# A nanobody against a tetratricopeptide repeat protein

The target is a tetratricopeptide repeat protein from Hahella.

Target sequence: MNKRVTLKSVGALRRLRGIAALCALLWAAATFGVEKDVDQQKVLAYVEKLSEIKSPQQALDYWRSLEPELGGTDGRYEYWLGKIYQDLQQNEAALQAFNQSVKLDPGNRWPYLKIAELGIQQGAYEAVESLMNKLINAYPDWYLAPLTLAQSYYASGRYDDAVKAVTTSLKIELTLEGYVLLSKAALETKDYLTVVQAGVTAQESDPQLQQDPELSERIVQALIGMERRDKAAVYLDGQKSALPAETIRALQEKYGLK

Starting nanobody, numbered sequentially rather than by an antibody scheme: EVQLVESGGGLVQPGGSLRLSCAASGRTSSINAMAWYRQAPGKGRELVAGIRFSGRTKYADSVKGRFTISRDNAKNTLYLQMNSLRPEDTAVYYCVAASSSGSFDIEELGYADVYWGQGTLVTVSS

Folding the sequences together gives this model.
Amino acid sequence: MNKRVTLKSVGALRRLRGIAALCALLWAAATFGVEKDVDQQKVLAYVEKLSEIKSPQQALDYWRSLEPELGGTDGRYEYWLGKIYQDLQQNEAALQAFNQSVKLDPGNRWPYLKIAELGIQQGAYEAVESLMNKLINAYPDWYLAPLTLAQSYYASGRYDDAVKAVTTSLKIELTLEGYVLLSKAALETKDYLTVVQAGVTAQESDPQLQQDPELSERIVQALIGMERRDKAAVYLDGQKSALPAETIRALQEKYGLK
Amino acid sequence: EVQLVESGGGLVQPGGSLRLSCAASGRTSSINAMAWYRQAPGKGRELVAGIRFSGRTKYADSVKGRFTISRDNAKNTLYLQMNSLRPEDTAVYYCVAASSSGSFDIEELGYADVYWGQGTLVTVSS
């Protein structure tokens, strides 16, 4: 789509470009260490209490009660404030808090990852790509940067790039999330063998993924794509121990198996 | 949301053994790391042992060679086999699970979505 700036689109572009510009500026500032001014054990105790609170609104109330002590001065406080706003689906407030966290603690890689997650939700895929590549270069042993990049590529329909990025992530650290994303992206590139291998690996590692009908369907789709309807039928029959009988029958009927 | 329930704590003599269990339920497919932490009276929580989805483990120096962490993926259950127990091992032991974490350090673990169990008391009498 040829995108020319218009009055209405300027506002949208400012929000999207704001993430990209802010990420670049904050990454440049990350070479300055900011000495923490609050006892690390004390803040970790606050985070521990926060983790016990299930309601995002109650979490916000608790966390903001600490604002006189920590607000505007502690990067960890601002990071968690951002996470709470994210759980409340208040993305602009979340982004502002994560940006403040980066300003206060530029050496902390976690706020950059959260900024990227918000960028994916807003369709700012080029900004996410730029930021994640910088994180990958700075932290080559951190699997979350290439995983987040892969999620961005997948969300934008760049499925070949998603396969490459999630494969990089899995070479650093084997994760269920990585295998699931690989199975999704590989299906879109018609790499059916990869779909089966990644999907089955995930199911063998977690009973809840054995109970996931979408993952099972993805494996069936891949086996059919390999012209192995015989194996798709056998696979689905084997899933009767983990999936409801009506789900098995619905998939059998949908794909003409049995 | 993940729920964690610990069991297996109790009173044991020095040199004895205990096996702690932590049953995970809820959205367990998002868990990439699980760990045991402990809190002795008057102290902060400290890492005892951690395990990643890949099977990679980490142990505190004070428990290496005596404690073994393991995970039964089929049961979504974390274990801690504690051998050659000492009085200084007396603490409340907490199961923790984290999504999207590549670290067992409590500060790093705390940046991810983290779930704590209620704890199980281990007393090693001298």

All structures and outcomes here come from computed predictions, not from measurements.

## The loops at either end of the site

Step 1. Predicted affinity after changing the binder's S to H at position 100 turns out about the same as that of the starting design, our first reference. In CDR3, the serine only grazes target W110, Y143 and L144. Histidine rests against L144, but this brings no evident benefit and is not kept.

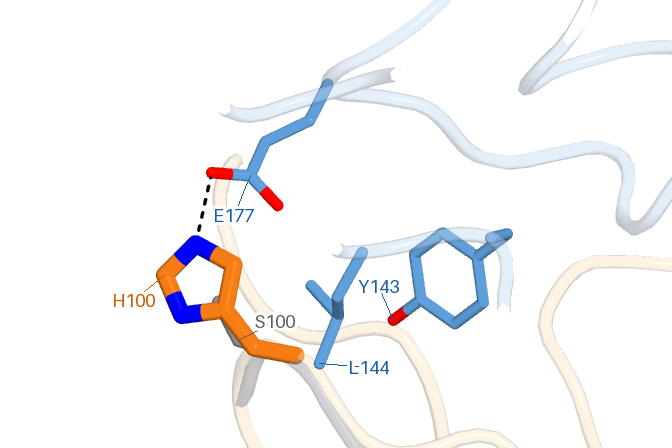
S to H at position 100 near target Y143, L144 and E177, with the old side chain gray, the new one orange and target residues blue. Here and below, any dashes link polar atoms that lie close in one sampled model; the text goes by what most predictions agree on, which may be fewer bonds.

Step 2. Changing N to L at position 32, S to G at 100, Y to H at 111 and A to P at 112 renders the binder far less potent in the prediction. No reliable pose emerges. In the reference, binder Y111 and A112 both make backbone hydrogen bonds to target K83. Proline could distort that stretch, but the blame cannot be assigned to one change.

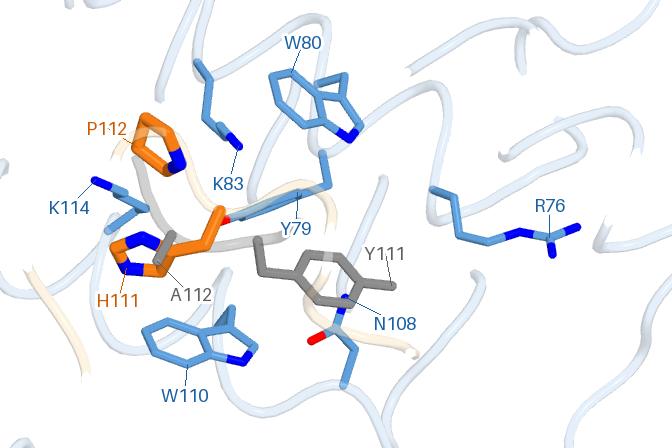
Y to H at position 111 and A to P at 112, near target Y79, K83 and W110.

Step 3. Against the reference, T to S at position 28, S to K at 29, E to D at 108 and Y to R at 111 likely lose on binding. Binder D108 keeps the salt bridge to target R109. However, positions 28 and 29 lose their hydrogen bonds to target Q208 and D206, and position 111 loses those to target Y79, K83 and N108. Either loop could be responsible.

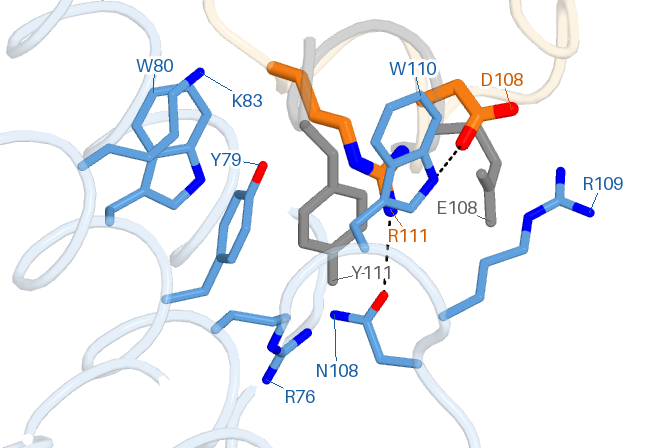
Y to R at position 111 and E to D at 108, near target Y79, W80, R109 and W110.

Step 4. Changing T to Y at position 28 leaves predicted binding essentially unchanged. The tyrosine still lies against target Q208 but lacks the threonine's hydrogen bonds. Contacts shift elsewhere too, with binder W116 reaching target L44, so gains may offset losses. The starting design remains the reference.

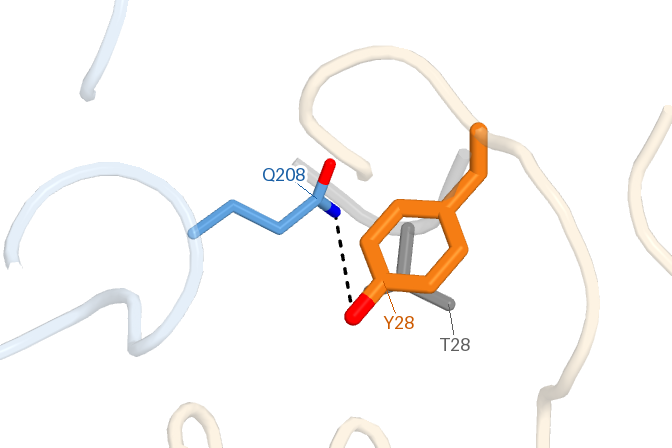
T to Y at position 28 beside target Q208, with the old binder laid onto the new pose.

## The surfaces around target L44 and L176

Step 5. The change is G to L at position 110, and the modelled hold on the target is tighter. Glycine scarcely reaches target V47 and W80, whereas leucine settles against V43 and L44 and makes a backbone hydrogen bond to W80. Binder L109 also meets target L44, and binder E107 replaces E108 as the partner of target R109. Covering the nonpolar helix surface plausibly explains the gain. This design becomes the reference.

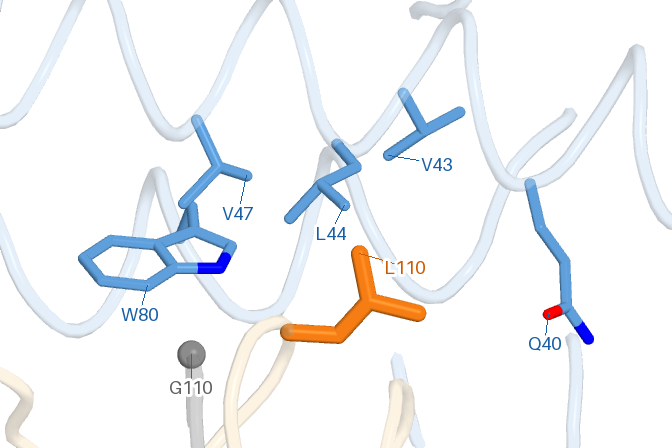
G to L at position 110, near target V43, L44, V47 and W80.

Step 6. With F to W at position 53, the predicted grip is neither clearly tighter nor looser. Both rings contact target L174, T175, L176, Y179 and S205. This patch appears to accept either aromatic residue from CDR2, and the reference keeps phenylalanine.

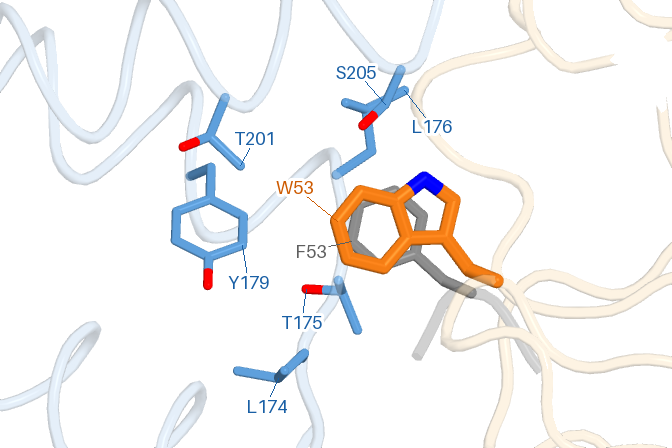
F to W at position 53, near target L174, L176, Y179 and S205.

Step 7. Computed affinity following T to R at position 28, R to N at 52, S to D at 100 and Y to I at 111 turns out far lower. The binder cannot be placed with confidence, so its new contacts are unknown. Asparagine lacks the charge that binder R52 offers target E173, and isoleucine lacks the polar hydroxyl of binder Y111, but neither loss is tested alone here.

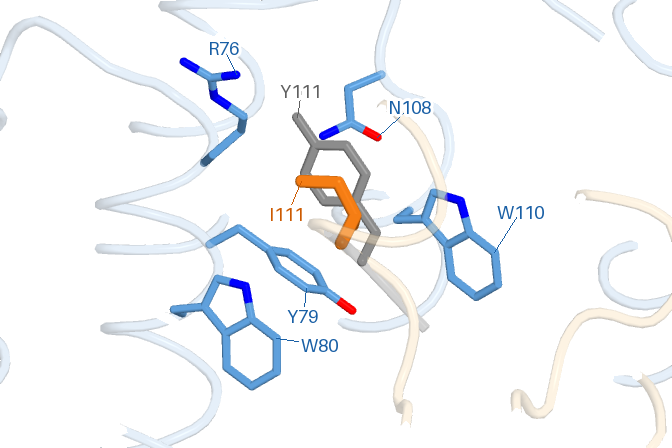
Y to I at position 111, near target R76, Y79, N108 and W110.

Step 8. Changing L to E at position 110 is predicted to render the binder less potent. Glutamate keeps the backbone hydrogen bond to target W80 and gains a salt bridge to R76, but leaves V43 and L44. Binder L109 also parts from target L44. The new charge pair apparently does not repay the lost nonpolar packing, so leucine stays.

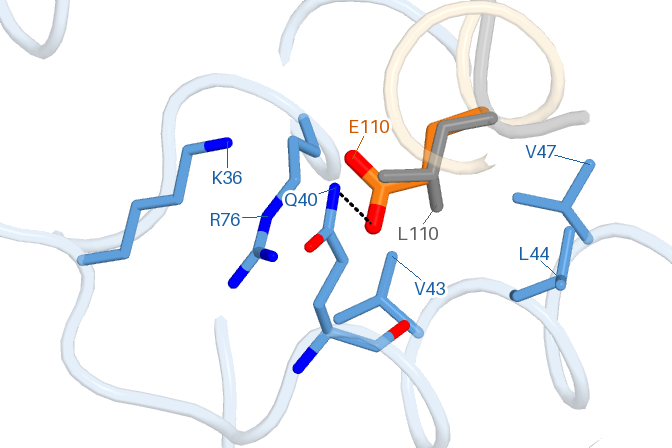
L to E at position 110, near target Q40, V43, L44 and R76.

## CDR3 and the surroundings of target W110

Step 9. Against the reference, S to G at position 100 likely ties on binding. Glycine, like serine, only brushes target W110, Y143 and L144. The serine side chain seems to contribute little, and the reference stands.

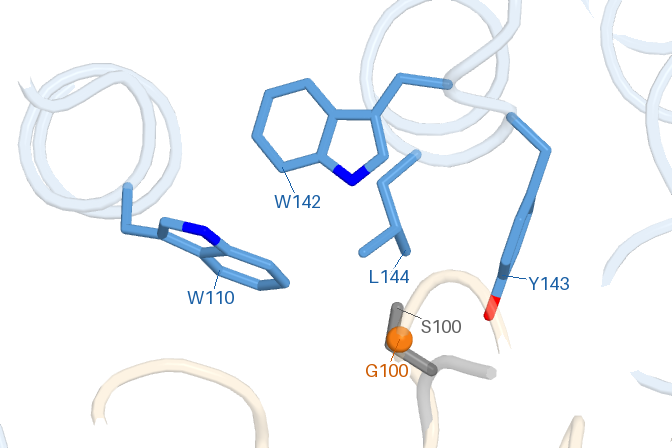
S to G at position 100, near target W110, W142, Y143 and L144.

Step 10. Changing Y to V at position 111 weakens predicted binding. Valine retains contact with target Y79 and W110, but loses the packing against R76 and N108 and the hydrogen bonds to K83 and N108. A short, branched hydrocarbon cannot hydrogen-bond through its side chain and may also hold the backbone less favorably. Tyrosine stays.

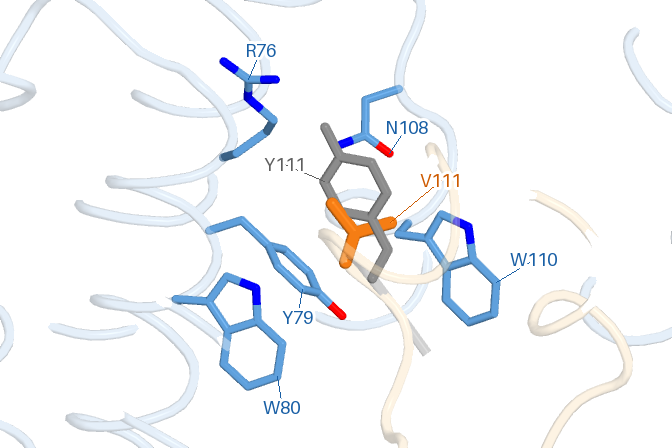
Y to V at position 111, near target R76, Y79, N108 and W110.

Step 11. The changes are F to W at position 53, S to G at 100, S to D at 101 and I to R at 106, and the computed hold is tighter. Binder G100 now makes a backbone hydrogen bond to target Y143, and binder D101 forms a salt bridge with target R109. Binder W53 covers the same patch as before, while R106 gives up the isoleucine's packing on target Q40 and L44.

The changes at 53 and 100 are each neutral alone, which points to position 101, position 106 or a combined effect. The new salt bridge is a plausible contributor but is not isolated. All four changes enter the reference.

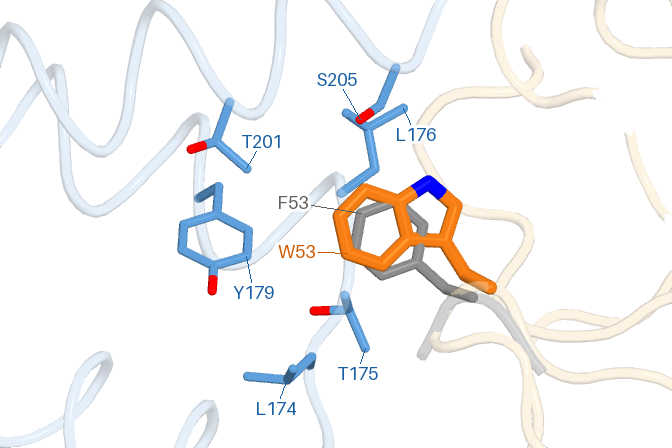
F to W at position 53, beside target L174, T175, L176 and Y179.

Step 12. With S to K at position 30, E to I at 107, L to I at 109 and L to I at 110, the modelled grip is looser than before. Binder K30 reaches target E177, but I107 loses the glutamate's bonds to target R109 and W110. The isoleucines at 109 and 110 no longer pack against target L44. Since they are as nonpolar as leucine, shape may matter here, although the lost charge could also explain the result.

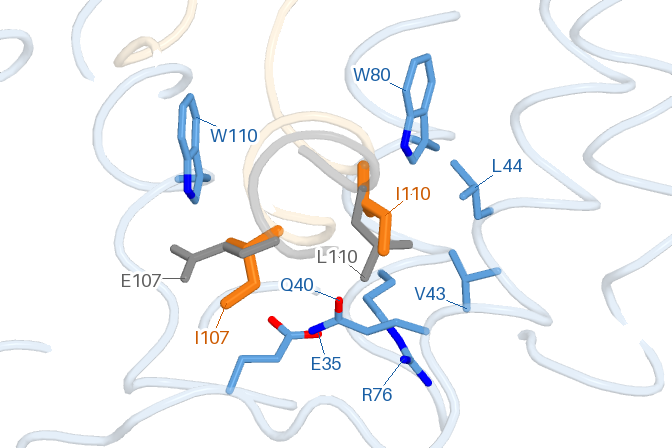
L to I at position 110 and E to I at 107, near target Q40, V43, L44 and W110.

Step 13. Expected affinity following Y to R at position 111 turns out far lower. Arginine gains a salt bridge to target D105 and still touches N108 and W110. Like valine, however, it loses the hydrogen bonds to target K83 and N108, and it also stops packing against R76 and Y79. The site seems to value this particular fit more than an added charge pair.

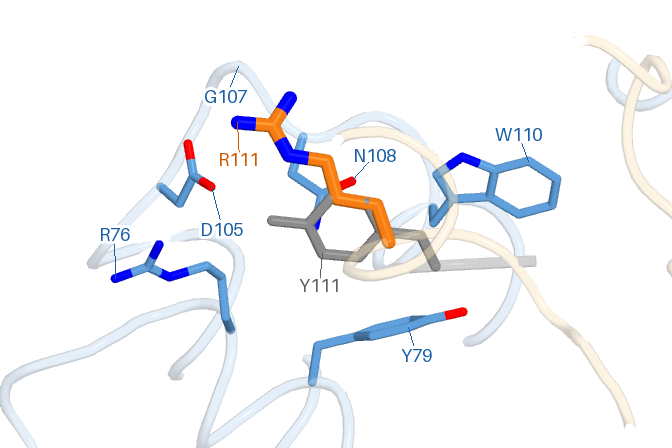
Y to R at position 111, near target Y79, D105, N108 and W110.

## The loop around target E173, together with CDR3

Step 14. Changing S to I at position 29, S to I at 54, E to T at 107 and L to I at 110 makes for a less potent binder in the model. Positions 29 and 54 trade hydrogen bonds with target E177 and E173 for nonpolar contacts. Binder T107 loses the bonds to target R109 and W110, and I110 touches target L44 and V47 but no longer V43. Binder Y111 also loses its hydrogen bond to target N108. Any of these losses could matter, and the reference from step 11 stands.

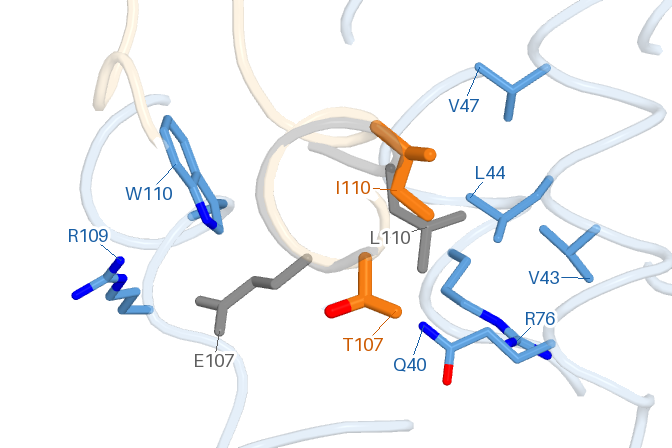
L to I at position 110 and E to T at 107, near target V43, L44, V47 and R109.

Step 15. Against the reference, S to T at position 29, R to K at 52, D to I at 101 and Y to N at 111 likely win on binding. Binder T29 keeps the backbone bond to target E177 and adds packing against L176 and E177. Binder K52 keeps the salt bridge to target E173 and now lies against it. Binder N111, though smaller than tyrosine, preserves the hydrogen bonds to target Y79, K83 and N108, which may be why it is tolerated.

Binder I101 makes only glancing contacts, and both it and E107 lose their positions' salt bridges to target R109, while binder R106 gains one to target E48. This mixed exchange does not single out a cause. All four changes are carried into the reference.

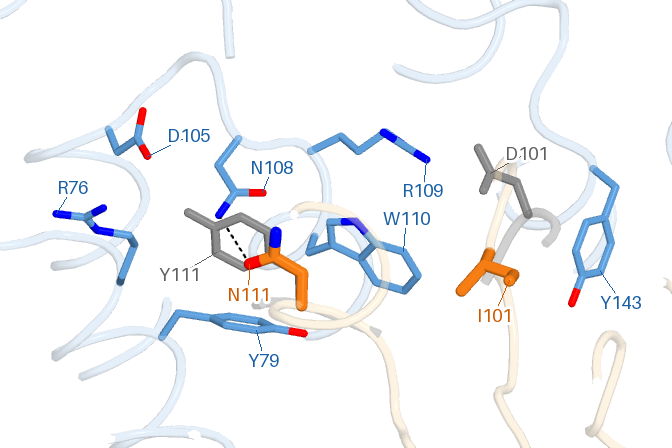
Y to N at position 111 and D to I at 101, near target Y79, N108, R109 and Y143.

Step 16. Changing K to R at position 52, S to N at 54, G to Y at 100 and N to Y at 111 greatly weakens predicted binding. Binder R52 and Y111 resume their earlier contacts, and position 54 stays marginal. Binder Y100 leans on target W110 and L144 but loses the glycine's backbone hydrogen bonds to W142 and Y143, while binder T29 pulls away from target L176 and E177. Bulk at 100 may shift the binder, but that change is not isolated, and histidine there is tolerated in the starting design.

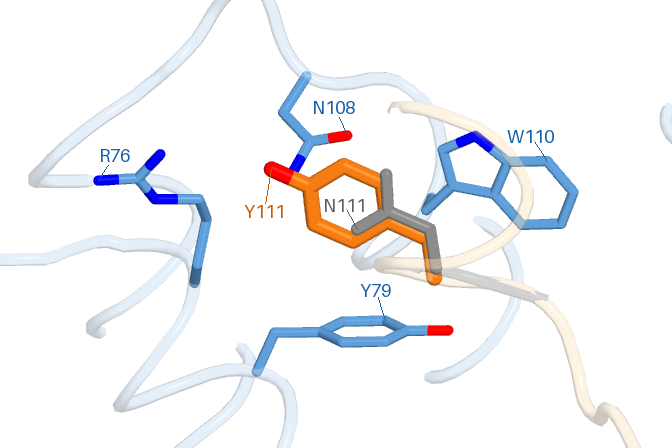
N to Y at position 111, near target R76, Y79, N108 and W110.

## The whole interface

The best design is the reference from step 15, predicted to bind far better than the start and with a confidently modelled interface. It carries S to T at position 29, R to K at 52, F to W at 53, S to G at 100, S to I at 101, I to R at 106, G to L at 110 and Y to N at 111.

Final sequence: EVQLVESGGGLVQPGGSLRLSCAASGRTTSINAMAWYRQAPGKGRELVAGIKWSGRTKYADSVKGRFTISRDNAKNTLYLQMNSLRPEDTAVYYCVAASGIGSFDREELLNADVYWGQGTLVTVSS

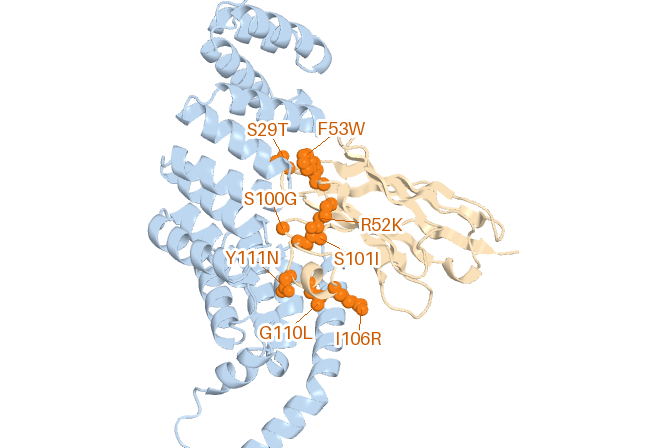
The final complex, with the target pale blue, the binder pale orange and side chains that differ from the start as orange spheres.

In CDR3, the predictions favor leucine at binder position 110, against the helix carrying target L44. This is the only gain traced to a single change. At 111 they favor tyrosine or, in the final combination, asparagine, both of which maintain hydrogen bonds to target Y79, K83 and N108. Each successive reference also offers an acidic side chain to target R109 and pairs binder D113 with target K83.

Across the rest of the site, the favored designs have an aromatic ring at binder position 53 and a positive charge at 52 facing target E173. They also have small residues at 29 and 100, whose backbones in the final design bond to target E177 and to W142 and Y143, respectively.

The predictions argue against glycine or glutamate at 110 and valine or arginine at 111. Isoleucine at 110 and tyrosine at 100 are suspect only as parts of larger combinations. At both 110 and 111, a new salt bridge is a poor predicted trade when it costs existing packing or hydrogen bonds.